Mutations in a nanobody directed against a DUF370 domain-containing protein

The surface covered by the binder, a nanobody, comprised a helical region, an adjoining loop and nearby strand residues of a DUF370 domain-containing protein from Eubacteriales. All structures and binding outcomes described here were computed, and none was measured.

Target sequence: MNIYFYKIKIVWVIDLYLHLGGDEIVNIKDIVAIMDIEKTTLSPLTREFLKMAEEEGFIKTIIDGEIPKSFIVAYKNGMQVIYLSPLSVTTLYRRYKKLEMLRRQAIG

Starting nanobody: QVQLVESGGGLVQAGGSLRLSCAASGFTVYIHSMRWYRQAPGKEREWVAAIIETIGRTYYADSVKGRFTISRDNAKNTVYLQMNSLKPEDTAVYYCNVRAGSDTTPSREYWGQGTQVTVSA

A model of the two together, with the target as the first chain:
């Protein structure tokens, strides 16, 4: 009984971090979306979203001078941050899925 | 009827400057990015510079940073590559590349025929 209750509590407080490239990590609980820049910016809505994010100062470039392949929308402590990452969505989703698997195994 | 026409190539002495132009016409979909590549004889084509329109940023290969500047005139739908402090190793055919598409049309790459840049020692 105590082992199962304690295991559930540990899962609720376990922080798992996704590496976005360079020295940047983000808690997977704070991630709203991981988006391919080329594919998603074909939509005018995405282009408008990114333009507003730039104007509002929400954009954080992971590696200056490298062409980003993805952007990650995060919401941390009531604040929106949008990371421009040189890593592909394929790479980031693969890493994210692995972290989610570890989290699910810890609760089950 | 998509066309990319490069111009501005030529022969220049080391330390000199050239300005390349790429006129884009016939695009009916959104232009996502405009880029310059170059290919020296016997080498693979390499990326030089890019404008990523969707995020409004310019990017450069390490070998040209500080010497080359990419810019765009939206009114003329033309992209430029200002090349300063040219070196013999910059000798290559320079190609303009455009990626364009829409929500309903897959993105495609379009290439110009290239313009020769020759930098003499």
């Amino acid at each position: 009984m105590n082992i199962y209750f304690y295991k559930i509590k540990i899962v609720w407080v376990i922080d798992l971090y996704l590496h976005l490239g360079g020295d940047e990590i983000v808690n997977i609980k704070d991630i709203v979306a991981i988006m391919d820049i080329e594919k998603t910016t074909l939509s005018p809505l995405t282009r408008e979203f990114l333009k507003m994010a730039e104007e509002e100062g929400f954009i954080k470039t992971i590696i200056d001078g490298e062409i980003p392949k993805s952007f990650i929308v995060a919401y941390k402590n009531g604040m929106q941050v949008i990371y421009l990452s040189p890593l592909s969505v394929t790479t980031l989703y693969r890493r994210y899925k692995k972290l989610e698997m570890l989290r699910r195994q810890a609760i089950g | 009827q998509v066309q990319l026409v490069e111009s501005g190539g030529g022969l220049v002495q080391a330390g000199g400057s050239l300005r390349l132009s790429c006129a884009a016409s016939g695009f009916t979909v959104y232009i996502h990015s405009m880029r310059w590549y170059r290919q020296a004889p016997g080498k693979e084509r390499e990326w030089v510079a890019a404008i990523i329109e969707t995020i409004g940023r310019t990017y450069y290969a390490d070998s040209v940073k500080g010497r080359f500047t990419i810019s765009r005139d939206n009114a003329k739908n033309t992209v430029y590559l200002q090349m300063n402090s040219l070196k013999p190793e910059d000798t290559a055919v320079y190609y303009c590349n455009v990626r364009a598409g829409s929500d309903t049309t897959p993105s495609r790459e379009y290439w110009g025929q290239g313009t020769q840049v020759t930098v003499s020692a």

Numbering is sequential along each chain and follows no antibody scheme. Mutations were always in the binder, and each trial was built on and compared with the baseline, the best design up to that point.

Trial 1. Gly101Glu altered a CDR3 glycine that grazed target Leu42. Introduced into the binder, it lowered the predicted affinity and was not kept. No reliable pose emerged, but a charged side chain may have been unwelcome beside the nonpolar leucine.

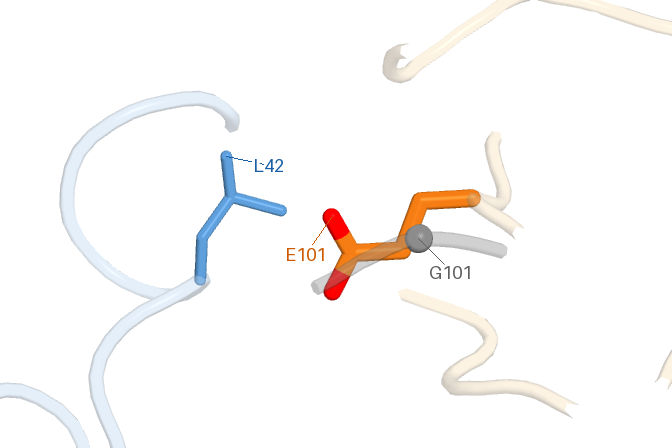
Gly101Glu near target Leu42, with the old side chain gray, the new one orange and target residues blue. Dashes in these pictures mark polar contacts in a single prediction; the text goes by what most predictions agree on, which may be fewer bonds.

Trial 2. Thr54Ile changed a CDR2 residue lying against target Thr41 and Arg47, while Arg108Gln changed a CDR3 residue with no stable contact. The pair improved predicted binding and entered the baseline. Ile54 extended its packing to target Leu50 and Lys51, although binder Arg35 lost its salt bridge to target Glu38. Added nonpolar contact was a plausible cause, but neither mutation was tested alone.

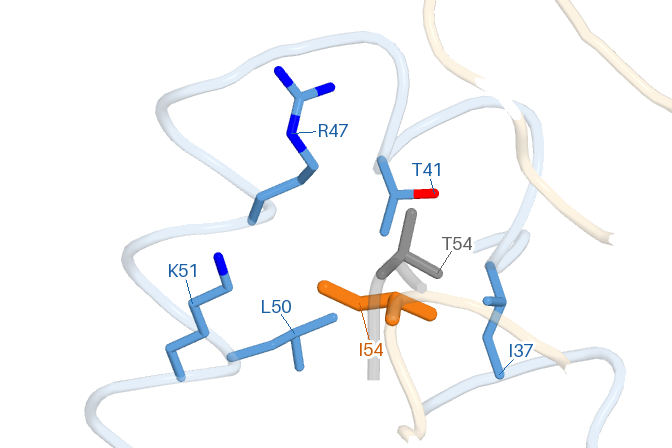
Thr54Ile with target Ile37, Thr41, Arg47, Leu50 and Lys51.

Trial 3. Tyr30Pro replaced a CDR1 ring resting on target Arg47, and Ala50Arg replaced a CDR2 methyl group that just reached target Ile67. Versus the baseline, the variant was predicted to bind far worse, and it could not be placed with confidence. Loss of the ring, crowding by the long arginine, or both could have been responsible.

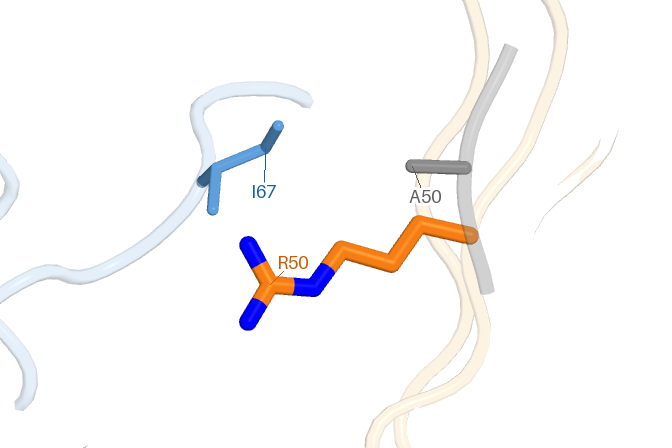
Ala50Arg beside target Ile67.

Trial 4. His32Tyr exchanged a CDR1 ring that contacted target Glu38 and Leu42. Predicted engagement with the target intensified greatly, and the mutation was carried forward. Tyr32 lay against target Ile37 and Glu38. In CDR3, Asp103 gained a backbone-to-backbone hydrogen bond with target Leu42 and contact with Ser43, while Ser107 met target Glu38. The larger ring probably fitted the helix better and helped CDR3 settle.

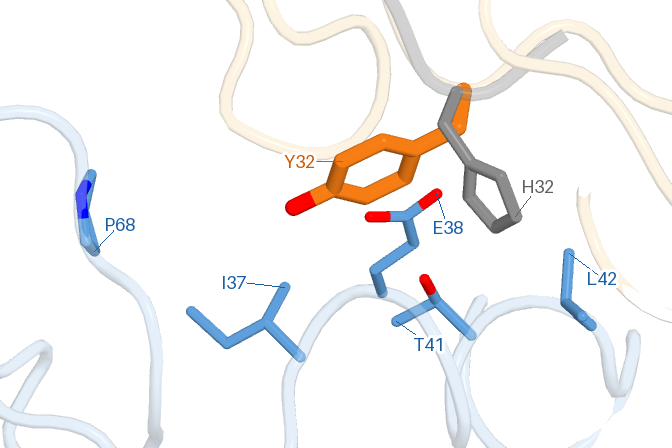
His32Tyr with target Ile37, Glu38, Thr41, Leu42 and Pro68.

Trial 5. Ile55Val shortened a CDR2 side chain in contact with target Pro68. This mutation severely compromised the predicted affinity and left no dependable pose. The missing methylene may have been needed to fill a nonpolar gap, although the contacts did not explain so large an effect.

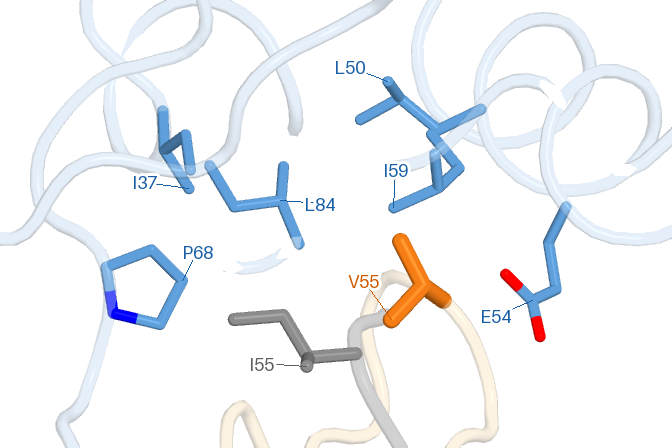
Ile55Val among target Ile37, Leu50, Pro68 and Leu84.

Trial 6. Ala50Leu in CDR2 and Gly101Thr in CDR3 enlarged residues that brushed target Ile67 and Leu42, respectively. Their effect on modelled binding was a large reduction. The pose shifted: Leu50 met target Gly65, while Thr101 still only skimmed Leu42. Binder Trp47 and Ile52 left target Ile67, and binder Ile55 left Pro68. Bulk at position 50 may have displaced the target loop, though Thr101 could have contributed.

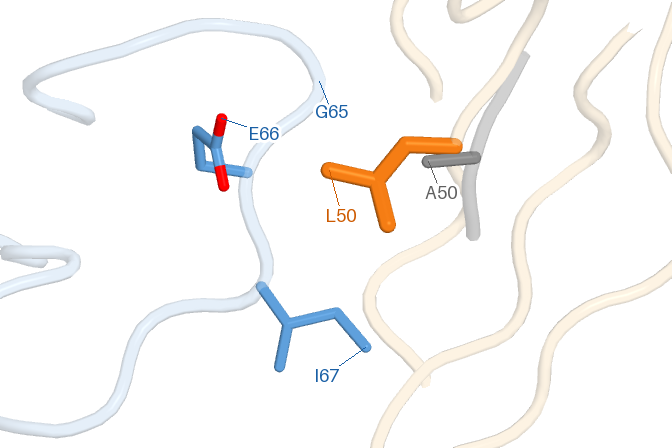
Ala50Leu with target Gly65, Glu66 and Ile67, the old binder laid onto the new pose.

Trial 7. Tyr30Glu in CDR1 and Ile52Asn in CDR2 replaced side chains packed against target Arg47 and Ile67, respectively. The variant was expected to bind much more weakly than the baseline, and no credible pose was found. Glutamate could in principle pair with arginine, but any such benefit was apparently outweighed by giving up the ring, the hydrophobic isoleucine, or both.

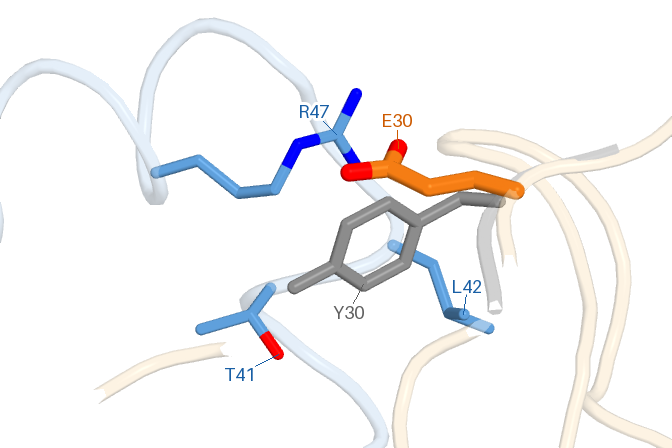
Tyr30Glu near target Thr41, Leu42 and Arg47, the variant laid onto the earlier design's pose.

Trial 8. Tyr32Leu removed the CDR1 ring lying on target Ile37 and Glu38. Modelled engagement faded sharply. Leu32 touched target Glu38, Thr41 and Leu42 but not Ile37. Despite new contacts elsewhere, binder Ile55 lost target Pro68, and binder Tyr59 lost Glu66 and Ile67. Hydrophobicity alone thus seemed insufficient at position 32, where the reach and flat shape of tyrosine probably mattered.

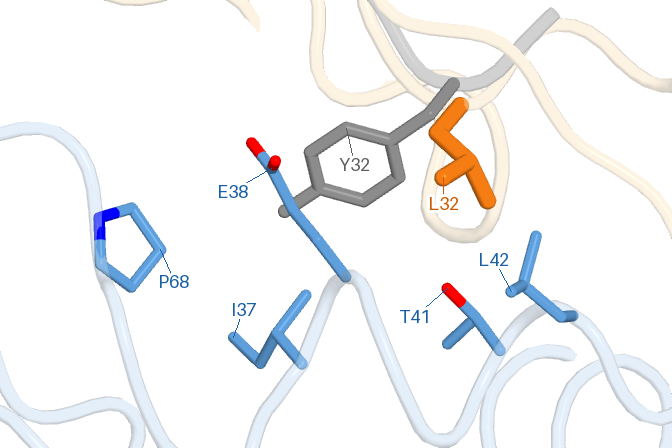
Tyr32Leu with target Ile37, Glu38, Thr41, Leu42 and Pro68.

Trial 9. Val29Thr affected a CDR1 residue without a persistent contact, and Arg57Lys a CDR2 residue that by then only grazed target Asp64. Together they gave an improved predicted affinity and joined the baseline. Lys57 formed a salt bridge with Asp64, Thr29 still made no stable contact, and binder Ser107 lost a contact with target Leu42. The charge pair was the likelier explanation, although it was not isolated.

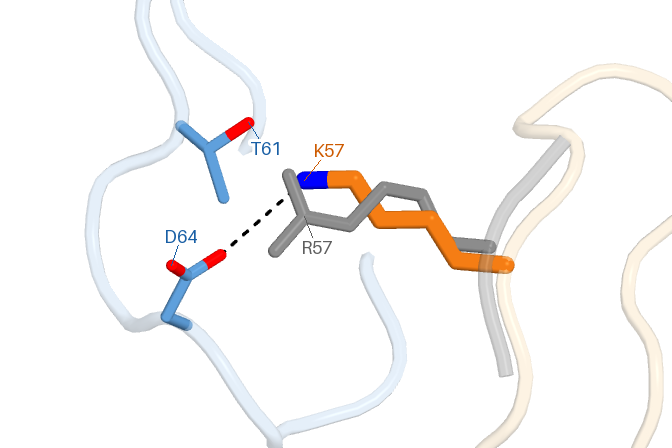
Arg57Lys with target Thr61 and Asp64.

Trial 10. Ile54Val trimmed the CDR2 residue on target Thr41 and Arg47, and Arg99Leu replaced a CDR3 residue that both packed and formed a salt bridge with target Glu38. Predicted binding was reduced. Both new residues kept the packing, but the salt bridge disappeared, and target Ile37 contacted binder Ile55 instead of Tyr32. Losing the charge partner of Glu38 was a likely cost, perhaps compounded by the smaller valine.

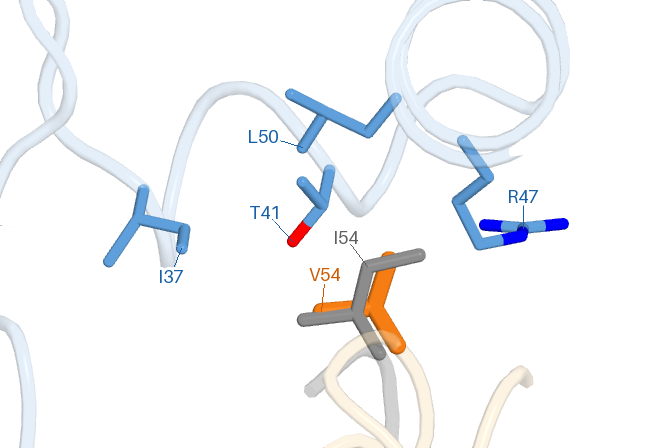
Ile54Val with target Ile37, Thr41, Arg47 and Leu50.

Trial 11. Tyr30Asn removed the CDR1 ring on target Arg47, and Ser102Gly removed a CDR3 side chain at the fringe of target Leu42. Against the baseline, the variant was computed to bind far worse and had no trustworthy pose. As in trials 3 and 7, this suggested a need for Tyr30, though it was never mutated alone and glycine may also have loosened CDR3.

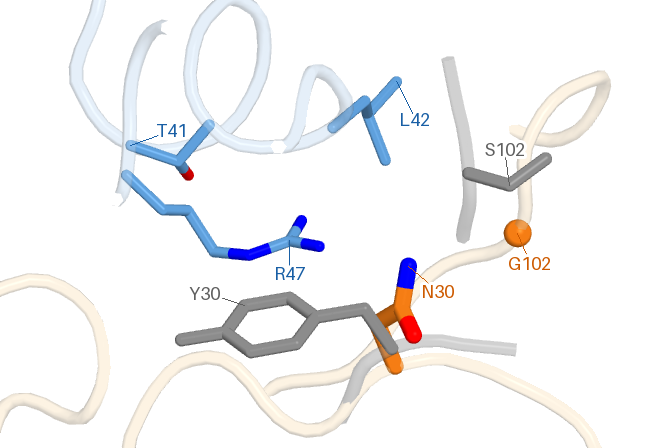
Tyr30Asn and Ser102Gly with target Thr41, Leu42 and Arg47.

Trial 12. Ala50Gln and Tyr59Asn changed CDR2 residues that, respectively, brushed target Ile67 and spanned target Gly65 to Pro68. Engagement was predicted to weaken greatly. In a shifted pose, Gln50 hydrogen-bonded to the backbone of target Asp64 and Asn59 lay against that residue, while binder Trp47 and Ile52 lost target Ile67. New polar contacts apparently could not replace broad packing on the loop.

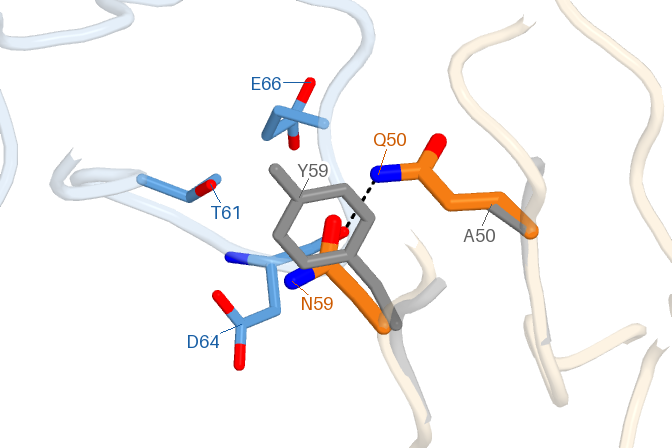
Tyr59Asn and Ala50Gln with target Thr61, Asp64 and Glu66, the old binder laid onto the new pose.

Trial 13. Ile54Gln altered the CDR2 contact with target Thr41 and Arg47. Asp103Trp altered the CDR3 residue that touched target Ser43 and shared a backbone hydrogen bond with Leu42. The resulting affinity was predicted to be far lower. Gln54 kept the same neighbors, whereas Trp103 packed on Leu42 without the hydrogen bond. The pose moved, separating binder Tyr30, Tyr32 and Ile52 from target Arg47, Ile37 and Ile67, respectively. The bulky indole or the polar glutamine may have forced this change.

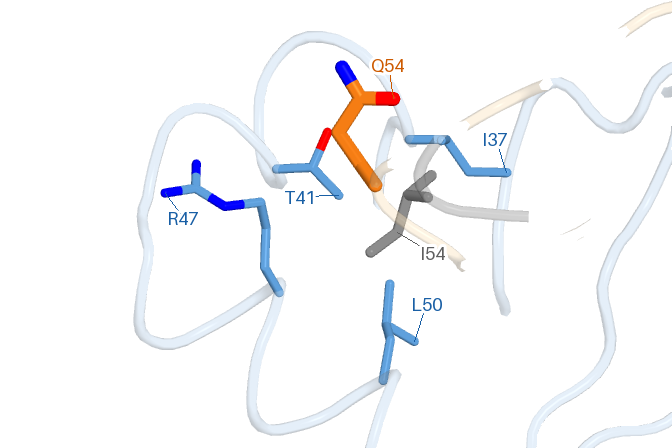
Ile54Gln with target Ile37, Thr41, Arg47 and Leu50.

Trial 14. Tyr32Phe removed the hydroxyl from the CDR1 ring on target Ile37 and Glu38, while Tyr59Asn removed the CDR2 ring covering target Gly65 to Pro68. The combination greatly reduced modelled binding. Phe32 contacted target Glu38 and Leu42, Asn59 lay on target Asp64, and binder Trp47 and Ile52 again left Ile67 as the pose shifted. The resemblance to trial 12 pointed to Tyr59Asn, leaving the value of the hydroxyl unresolved.

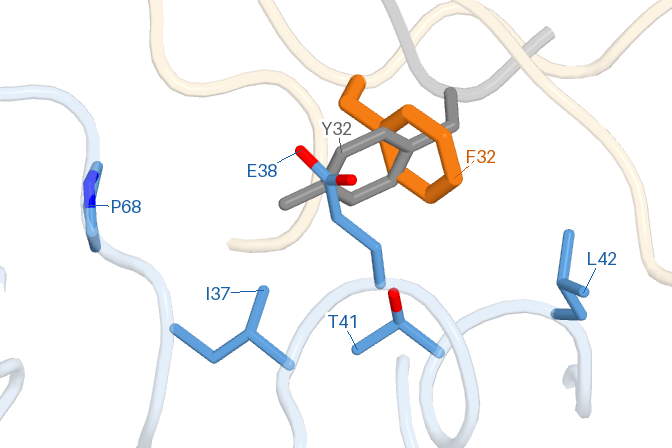
Tyr32Phe with target Ile37, Glu38, Thr41, Leu42 and Pro68.

Trial 15. Asp103Thr changed the CDR3 residue that touched target Ser43 and hydrogen-bonded to Leu42, backbone to backbone. The variant was predicted to bind about as well as the baseline, which was retained. Thr103 kept the Ser43 contact without the hydrogen bond, suggesting that neither this bond nor the negative charge was essential.

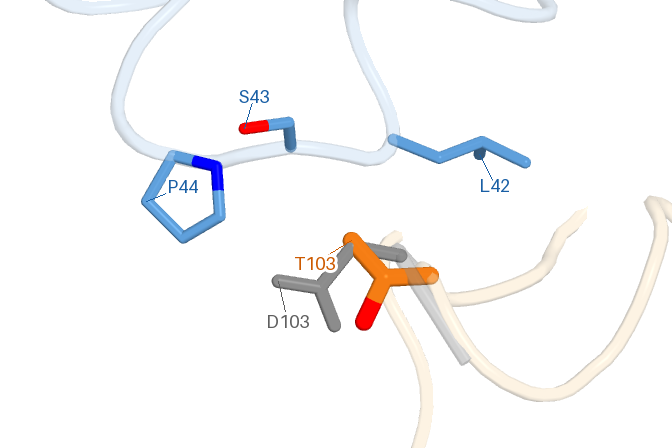
Asp103Thr with target Leu42, Ser43 and Pro44.

Trial 16. Ser102Arg lengthened a CDR3 residue in marginal contact with target Leu42. Predicted engagement faded, and the mutation was not kept. Arg102 still only grazed Leu42, and binder Ser107 gained contact with that leucine. The contacts offered no clear explanation.

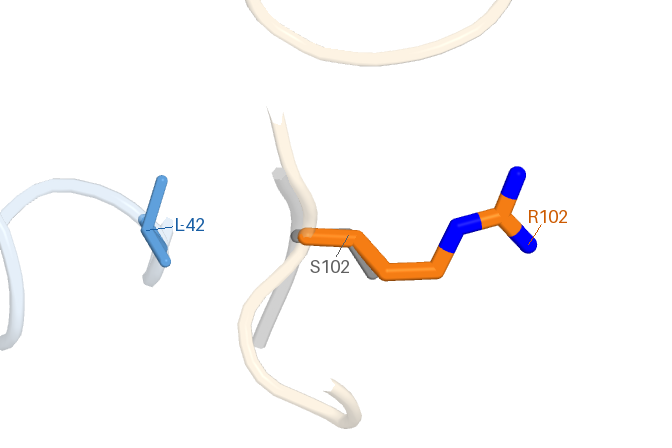
Ser102Arg near target Leu42.

The best design was that of trial 9, carrying Val29Thr, His32Tyr, Thr54Ile, Arg57Lys and Arg108Gln. It was predicted to bind far better than the starting nanobody, with a confidently modelled interface.

Final sequence: QVQLVESGGGLVQAGGSLRLSCAASGFTTYIYSMRWYRQAPGKEREWVAAIIEIIGKTYYADSVKGRFTISRDNAKNTVYLQMNSLKPEDTAVYYCNVRAGSDTTPSQEYWGQGTQVTVSA

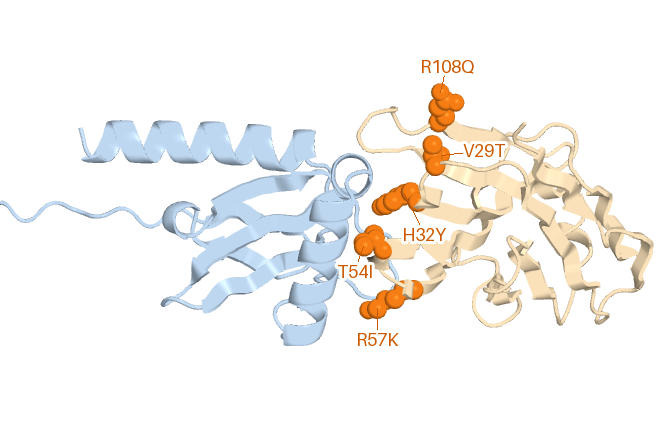
The final complex, with the target pale blue, the binder pale orange and side chains that differ from the start as orange spheres.

On the target's helical region, the predictions favored tyrosine at binder position 32 against Ile37 and Glu38, the clearest single gain. They also favored binder Tyr30 and Ile54 against target Arg47, and Arg99 paired with target Glu38, which binder Ser107 also hydrogen-bonded. On the target loop, they favored binder Tyr59 across Gly65 to Pro68, hydrophobic Trp47 and Ile52 on Ile67, and Lys57 opposite Asp64. Isoleucine was preferred to valine at binder position 55, although it was not among the final model's firm contacts, and position 103 accepted either aspartate or threonine. Apart from positions 32, 55 and 103, these preferences rested on paired mutations or contacts alone. The predictions disfavored long, charged residues at binder positions 101 and 102 and, with the same caveat about pairing, enlarging Ala50 or exchanging the interface's aromatic and hydrophobic residues for polar ones.